Mutational analysis of a minibinder against a perlucin-like protein

The site on this perlucin-like protein from Neoheterodontei poses a problem of mixed chemistry: aromatic and small aliphatic side chains lie among charged groups and loop backbone, so a binder must cover nonpolar surface without stranding polar atoms. All structures and binding outcomes described here come from computation, not measurement.

Target: MFGVLVLLSLTGFGYSACPQGWQSDYGHCYQFNTSNRKTWTDAATACRYEDVRAHLVYIDSAEEDLYIVSKLKPLVDTGQSSDKLTSVWIGGEDPVEGAWQWYGTGDPIVEYTNWYPGQPDSGSGDHDEDCVCLVGNHNYLWQDHRCTEPMFYVCDME

Starting 64-residue binder: QIRVSDFSDVRVEFREEVRDGVTTYYVGLLGRLDGELYLIDRVETTNADRAERAREIFELLAAM

This is the structural model for those sequences.
């Protein structure tokens, strides 16, 4: 329990348009960060620092997945042969073995997934460091990876 | 747009409470804007690794 707080709602601020450099789609604002690579933790921090509503993207539907991939392809598909050079962090994490969730809300990742075949590799013993990325060389299908690997990243806010 | 840098006195509060052998962790990011204290972000969890990840992110935010 935090001390006595005067709780003021941040939801009362009018965000009818996306900030400069963010792209609007269906009530979301997205920022596609393909200029600098960051660890998962640093990417999550960067999203929240940019805007108090923002977080690493959650992908909750096939429609959202297709939109995000359509925006990533022209920025990421540069003829690179290395998987890590085409990898993009999203907001998924596995803090409890085999219980993938979206960072921030803690909502379980169960209704929609788009894992690369054989993923996630949760039986391998890498559970302490598993975070979710899209891999451009694998058609932006999802993989779990060490959270310390620097990757591009996508921020989202509603 | 409201950014963390718009707040002053940004700080992290961390607590744990043990009840019936279960530890619950509370991590909060607080800041002041226009004289009012806000809870910018929070995590409440029984998972120590999730709590530590949140604390790490909040400490980074407070240091920026």
């Amino acid at each position: 329990m935090f001390g006595v707080l005067v709780l003021l709602s941040l939801t009362g601020f009018g965000y009818s348009a996306c900030p400069q450099g963010w792209q609007s789609d269906y009530g979301h604002c997205y920022q596609f960060n393909t200029s600098n690579r960051k660890t998962w933790t640093d990417a999550a921090t960067a999203c929240r620092y940019e805007d108090v509503r923002a977080h690493l993207v959650y992908i909750d539907s096939a429609e959202e997945d297709l939109y995000i991939v359509s925006k990533l392809k022209p920025l990421v598909d540069t003829g690179q042969s290395s998987d890590k050079l085409t990898s993009v962090w999203i907001g998924g994490e596995d803090p409890v073995e085999g219980a993938w969730q979206w960072y921030g809300t803690g909502d379980p990742i169960v209704e929609y997934t788009n894992w690369y075949p054989g993923q996630p590799d949760s039986g391998s013993g890498d559970h302490d460091e598993d975070c979710v990325c899209l891999v451009g060389n694998h058609n932006y299908l999802w993989q779990d990876h060490r959270c310390t690997e620097p990757m591009f990243y996508v921020c989202d806010m509603e | 747009q409201i950014r963390v840098s718009d707040f002053s006195d940004v700080r992290v509060e961390f607590r744990e409470e043990v009840r019936d052998g279960v530890t619950t962790y509370y991590v909060g990011l607080l800041g002041r804007l226009d004289g009012e204290l806000y809870l910018i972000d929070r995590v409440e969890t029984t998972n120590a690794d999730r709590a530590e990840r949140a604390r790490e992110i909040f400490e980074l935010l407070a240091a920026m």

In the starting model, the binder's N-terminal loop lies along target residues Tyr49 to Val52. The binder's helix runs from the target's Pro95 loop to the target helix bearing Thr41, Thr45 and Tyr49. Mutations always refer to the binder, and the starting design is the first running best.

1. N47S leaves predicted binding essentially unchanged. Binder Asn47, in the loop before the helix, hydrogen-bonds to the backbone of target Pro95 and packs against Pro95 and Val96. The shorter serine only grazes Val96, and binder Arg53 stops packing on target Glu93. These contacts appear dispensable, but the mutation is not kept.

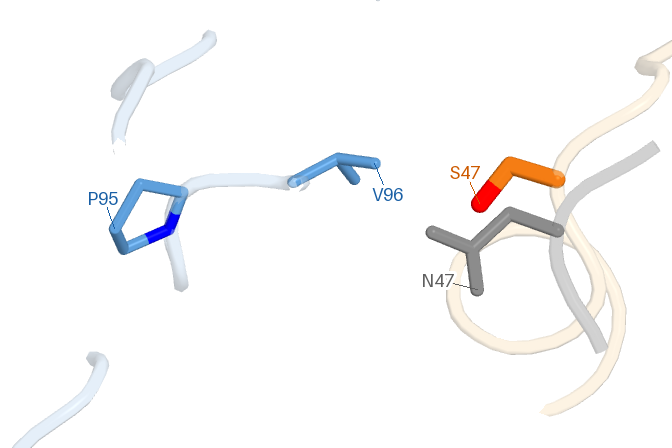
N47S near target Pro95 and Val96, with the old side chain gray, the new one orange and target residues blue. Each close-up shows one of several predicted models, with close polar atoms joined by dashes; only those that persist from model to model count as bonds in the text.

2. E56F+I57V ranks worse than the running best. In the binder's helix, Glu56 rests on target Thr41, and Ile57 on target Thr45 and Tyr103. The mutant cannot be placed with confidence. Phenylalanine may crowd the interface or valine may underfill it, but the pair does not separate these possibilities.

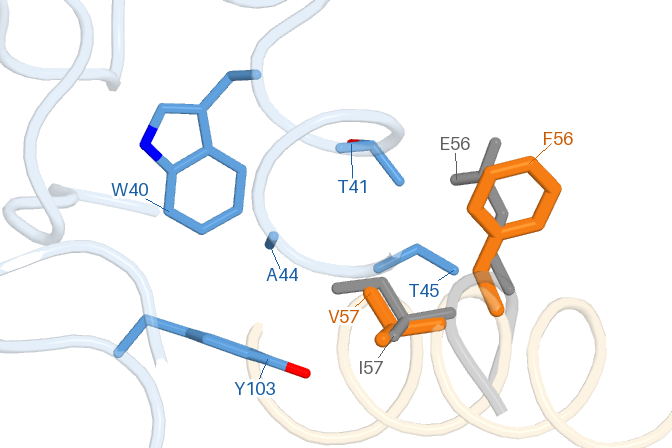
E56F+I57V with target Trp40, Thr41, Thr45 and Tyr103.

3. D41W+I57Q scores far below the running best. Binder Asp41, on the third strand, forms a salt bridge with target Arg48 that tryptophan cannot make, while glutamine brings a polar amide to Ile57's packing position. Either could be costly, and no reliable bound structure emerges to show which.

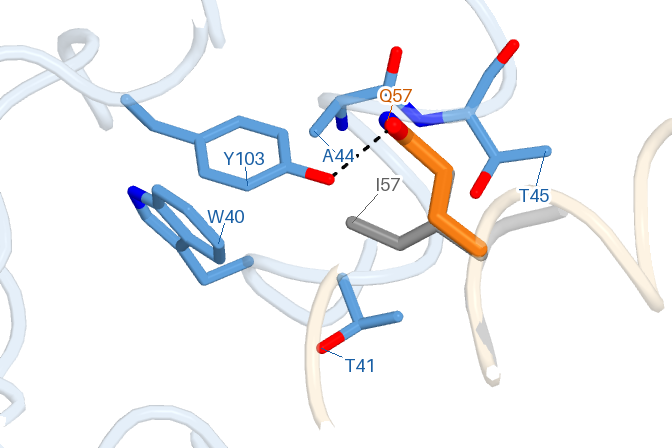
I57Q with target Thr41, Thr45 and Tyr103.

4. E13G ranks about level with the running best. Binder Glu13, on the first strand, touches target Phe2, whereas glycine keeps no stable contact. Elsewhere, binder Arg50 gains a hydrogen bond to the backbone of target Tyr103. The Phe2 contact seems to matter little, and Glu13 stays.

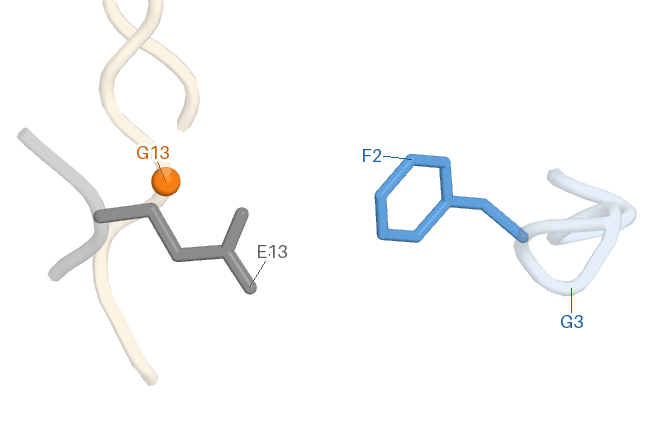
E13G beside target Phe2 and Gly3.

5. With I2Y, predicted binding is reduced. Like isoleucine, tyrosine in the binder's N-terminal loop packs against target Phe13 and Val52 and pairs its backbone with Val52. Binder Arg50 again gains the bond to target Tyr103. The contacts do not explain the decline.

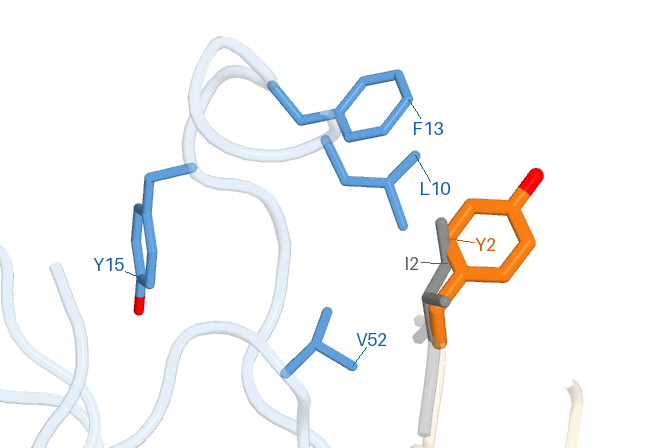
I2Y with target Leu10, Phe13, Tyr15 and Val52.

6. I57W+L61F ranks far worse. Binder Ile57 and Leu61, a helical turn apart, share target Thr45, and Leu61 also meets target Arg48 and Tyr49. The mutant has no dependable binding orientation. Aromatic rings may be too bulky for the close fit between the helices, though neither mutation is tested alone.

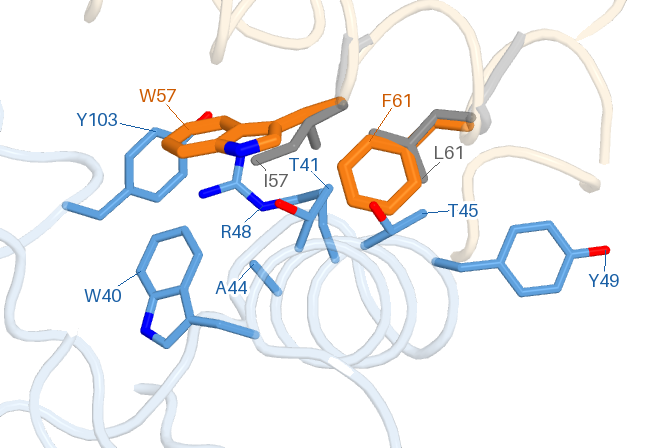
I57W+L61F laid onto the earlier design's pose, with target Thr45, Arg48, Tyr49 and Tyr103.

7. R50L greatly reduces predicted binding. Binder Arg50, early in the helix, packs against target Pro95, and the leucine mutant yields no trustworthy complex. Leucine could in principle cover a proline ring, so the result suggests that arginine's reach or charged tip also matters.

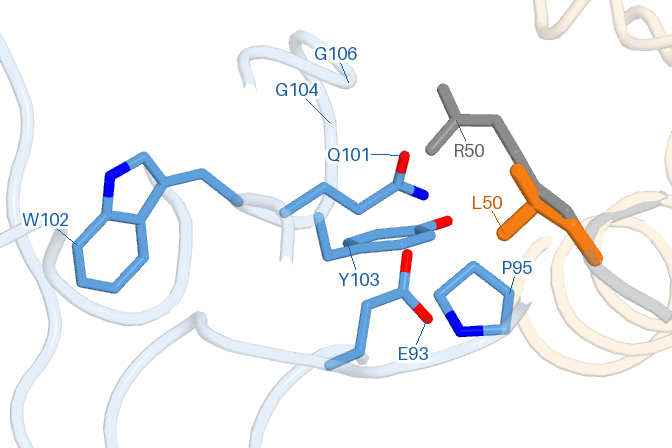
R50L laid onto the earlier design's pose, with target Glu93, Pro95, Tyr103 and Gly104.

8. R50E also falls far below the running best. Reversing the charge of the binder residue that lies on target Pro95 leaves the pose uncertain. A carboxylate cannot donate hydrogen bonds to nearby backbone carbonyls and may be repelled by target Glu93, although repulsion cannot account for the leucine result.

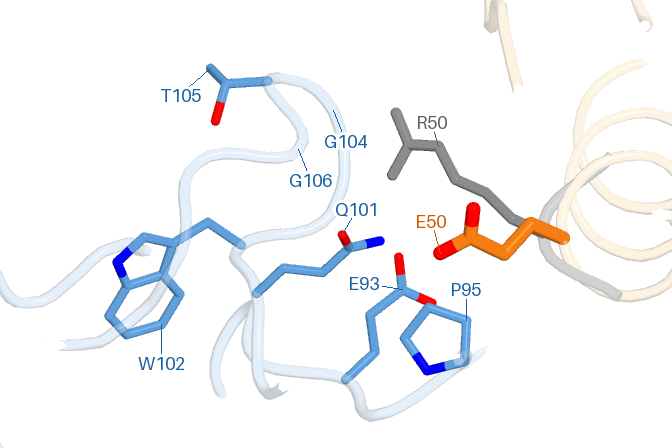
R50E laid onto the earlier design's pose, with target Glu93, Pro95 and Gly104.

9. E52A makes no appreciable difference to predicted binding. Neither glutamate nor alanine at this position of the binder's helix holds a lasting contact with the target, consistent with a side chain outside the interface. The running best is unchanged.

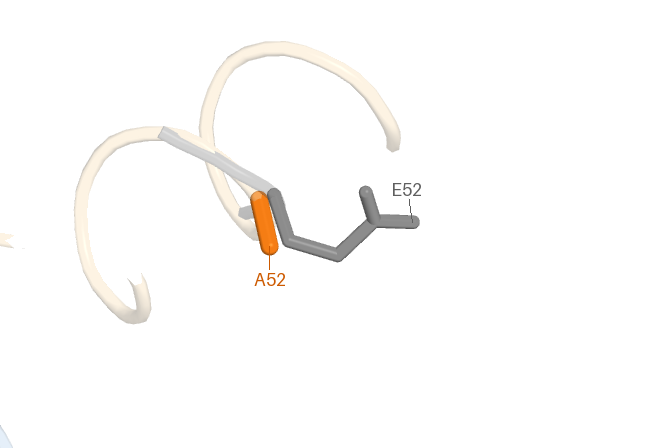
E52A, with no target residue close enough to be drawn.

10. V4M ranks better. Binder Val4 packs only against target Tyr49. Methionine keeps that contact, extends to target Val52 and adds a backbone-to-backbone hydrogen bond with Tyr49. Its longer, flexible side chain plausibly covers more nonpolar surface while letting the loop settle against the target. This mutant becomes the running best.

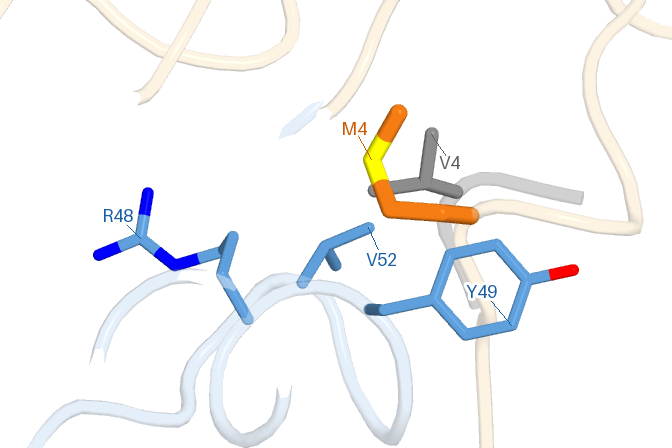
V4M with target Arg48, Tyr49 and Val52.

11. R50Q+E56M scores below the new running best, in which binder Arg50 hydrogen-bonds to the backbone of target Gly104. Glutamine merely brushes target Glu93, Pro95, Gln101 and Gly106, while Met56 preserves the packing on target Thr41. Binder Met4 also loses its backbone bond to target Tyr49. Losing arginine is the likelier cause, given the earlier substitutions, but it is not isolated here.

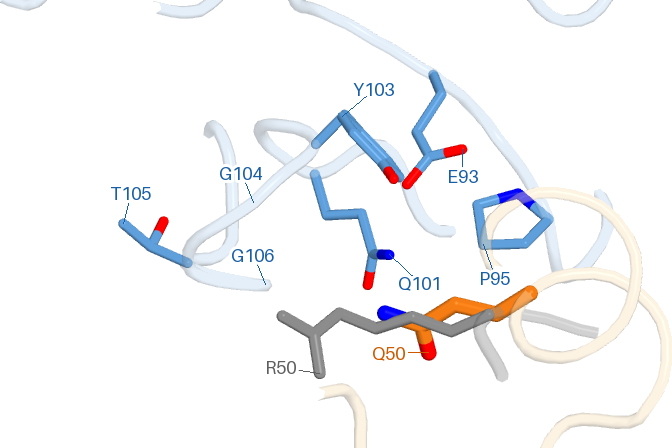
R50Q with target Glu93, Pro95, Gln101, Gly104 and Gly106.

12. L33R+D49K improves predicted binding. Binder position 33, on the second strand, has no persistent target contact before or after. At the start of the binder's helix, Lys49 retains aspartate's packing on target Pro95 and adds a salt bridge to target Asp130. Binder Ile2 gains a backbone hydrogen bond to target Asp51, as binder Gln1 trades its bond to that residue for packing. Placing a cation near Asp130 is the probable benefit, though the mutations are not separated. Both are carried forward.

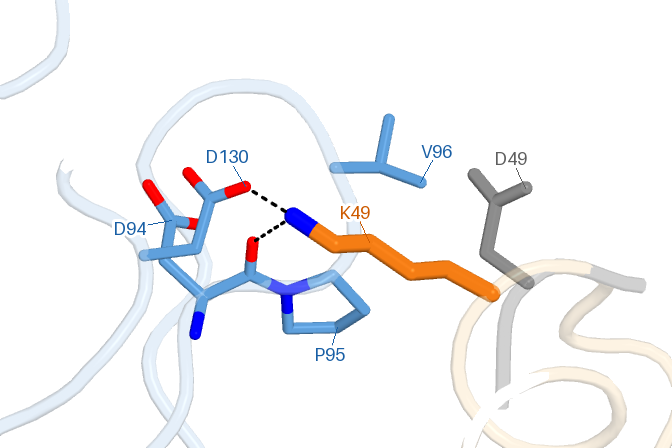
D49K with target Asp94, Pro95, Val96 and Asp130.

13. Q1R+R50Y ranks worse. Binder Arg1 gains a salt bridge with target Glu50 but gives up glutamine's packing on target Asp51. Binder Tyr50 packs on target Pro95, Tyr103 and Gly106, keeping arginine's backbone bond to Gly104 but not the one to Tyr103. Binder Lys49 loses its salt bridge to target Asp130. New contacts, including some from the binder's third strand, apparently fail to compensate.

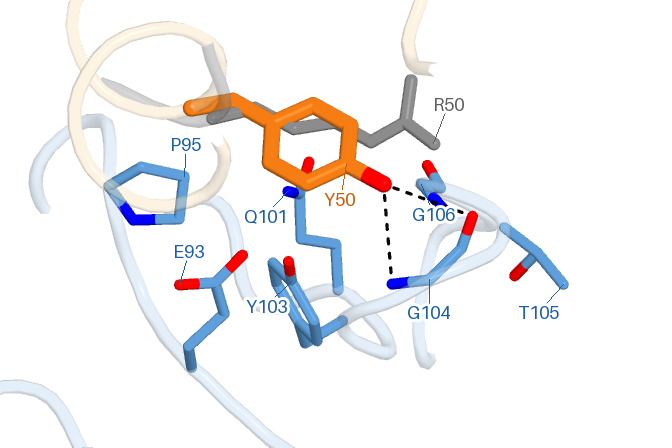
R50Y with target Pro95, Tyr103, Gly104 and Gly106.

14. For M4L+E36R, predicted binding is sharply reduced. Binder Leu4 keeps methionine's packing and backbone bond with target Tyr49 but no longer reaches target Val52. Binder position 36, on the third strand, has no steady contact here with either side chain. The lost reach echoes Val4, but seems too small a change to explain the whole drop, and Arg36 may contribute.

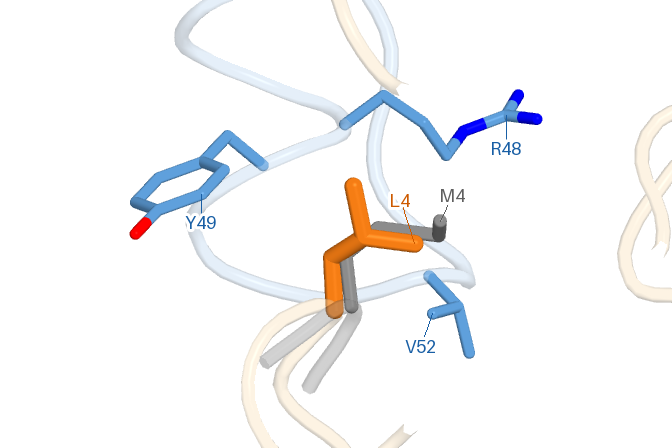
M4L with target Arg48, Tyr49 and Val52.

15. Q1F+I40S scores far below the running best. Binder Phe1 packs on target Pro19, Trp22 and Glu50 but lacks glutamine's hydrogen bond to the Glu50 backbone. On the binder's third strand, serine gives up Ile40's packing against target Val52 and only skims target Gly3. Either loss may matter, despite a new salt bridge between binder Arg3 and target Glu50.

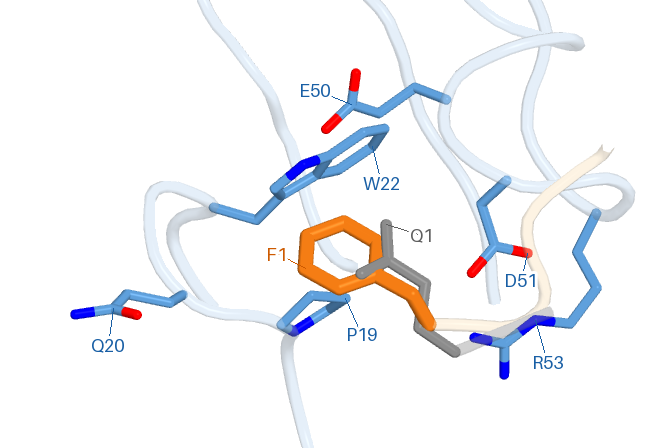
Q1F with target Pro19, Trp22, Glu50 and Asp51.

16. K49N+R53V ranks worse. Binder Asn49 packs on target Pro95 and hydrogen-bonds to its backbone, but forfeits the salt bridge to target Asp130. A helical turn away, binder Val53 still touches target Trp40 but loses arginine's packing and salt bridge with target Glu93. This acidic patch appears to prefer long cationic partners, although the share of each is unresolved.

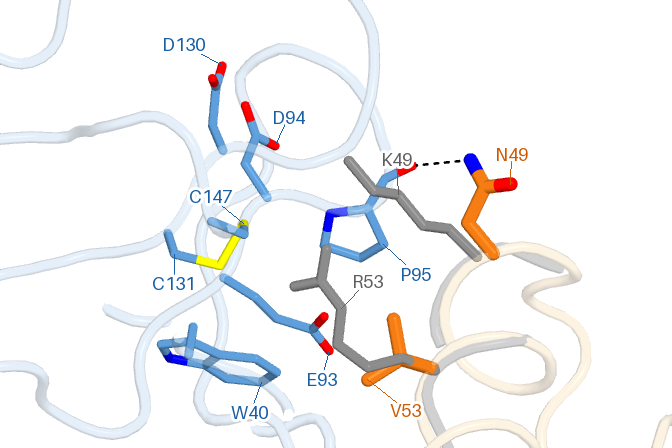
K49N+R53V with target Trp40, Glu93, Pro95 and Asp130.

17. L30F+N47L scores above the running best. Binder position 30, on the second strand, makes no steady target contact as either residue. Binder Asn47 by now touches only target Pro95, whereas leucine covers Pro95 and Val96, and binder Arg50 shifts its packing from target Gly106 to Pro95. A nonpolar side chain plausibly suits this proline and valine, though Phe30 could act through the binder's fold. Both mutations are kept.

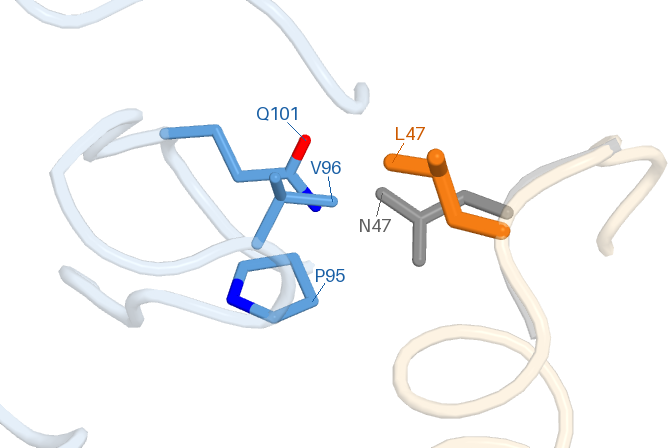
N47L with target Pro95, Val96 and Gln101.

18. L47V leaves predicted binding about the same. Valine in this binder loop packs against target Pro95 and Val96 just as leucine does, suggesting that the exact aliphatic shape matters little. Leu47 is retained.

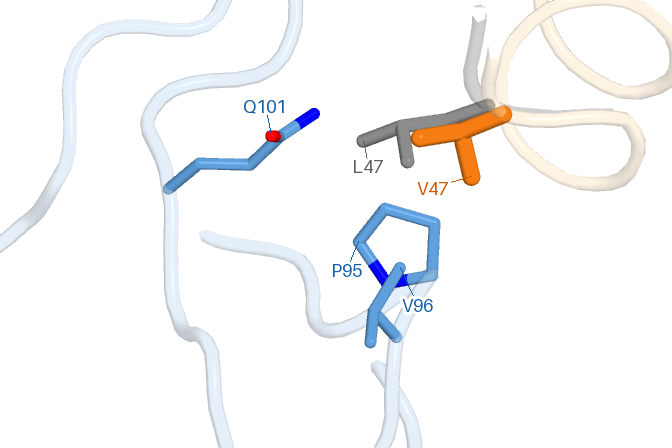
L47V with target Pro95, Val96 and Gln101.

The best design overall is mutant 17, which carries V4M+L30F+L33R+N47L+D49K. It ranks far better than the starting design, and its interface is predicted with confidence.

Final binder: QIRMSDFSDVRVEFREEVRDGVTTYYVGLFGRRDGELYLIDRVETTLAKRAERAREIFELLAAM

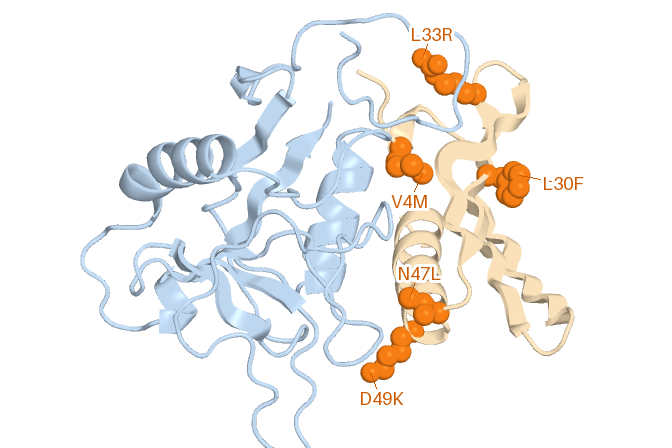
The final complex, with the target pale blue, the binder pale orange and side chains that differ from the start as orange spheres.

The predictions favor a binder that meets the target's Tyr49 and Val52 with backbone hydrogen bonds and aliphatic packing, supplied by binder Ile2, Met4 and Ile40, with binder Gln1 bonding to the target's Glu50 backbone. Along the target helix, they favor medium aliphatic side chains, binder Ile57, Leu60 and Leu61, over Thr45, and an acid, binder Asp41, opposite Arg48. Around the target's Pro95 loop, they favor long cations: binder Lys49 for Asp130, Arg53 for Glu93, and Arg50 for the backbone of Tyr103 and Gly104. Leucine or valine at binder position 47 covers target Pro95 and Val96.

The clearest changes to avoid are replacing binder Arg50 and putting tyrosine at binder position 2. On the weaker evidence of paired mutations, the predictions also disfavor aromatic bulk at binder positions 57 and 61, a small polar residue at 40, and loss of the charges at 41, 49 and 53.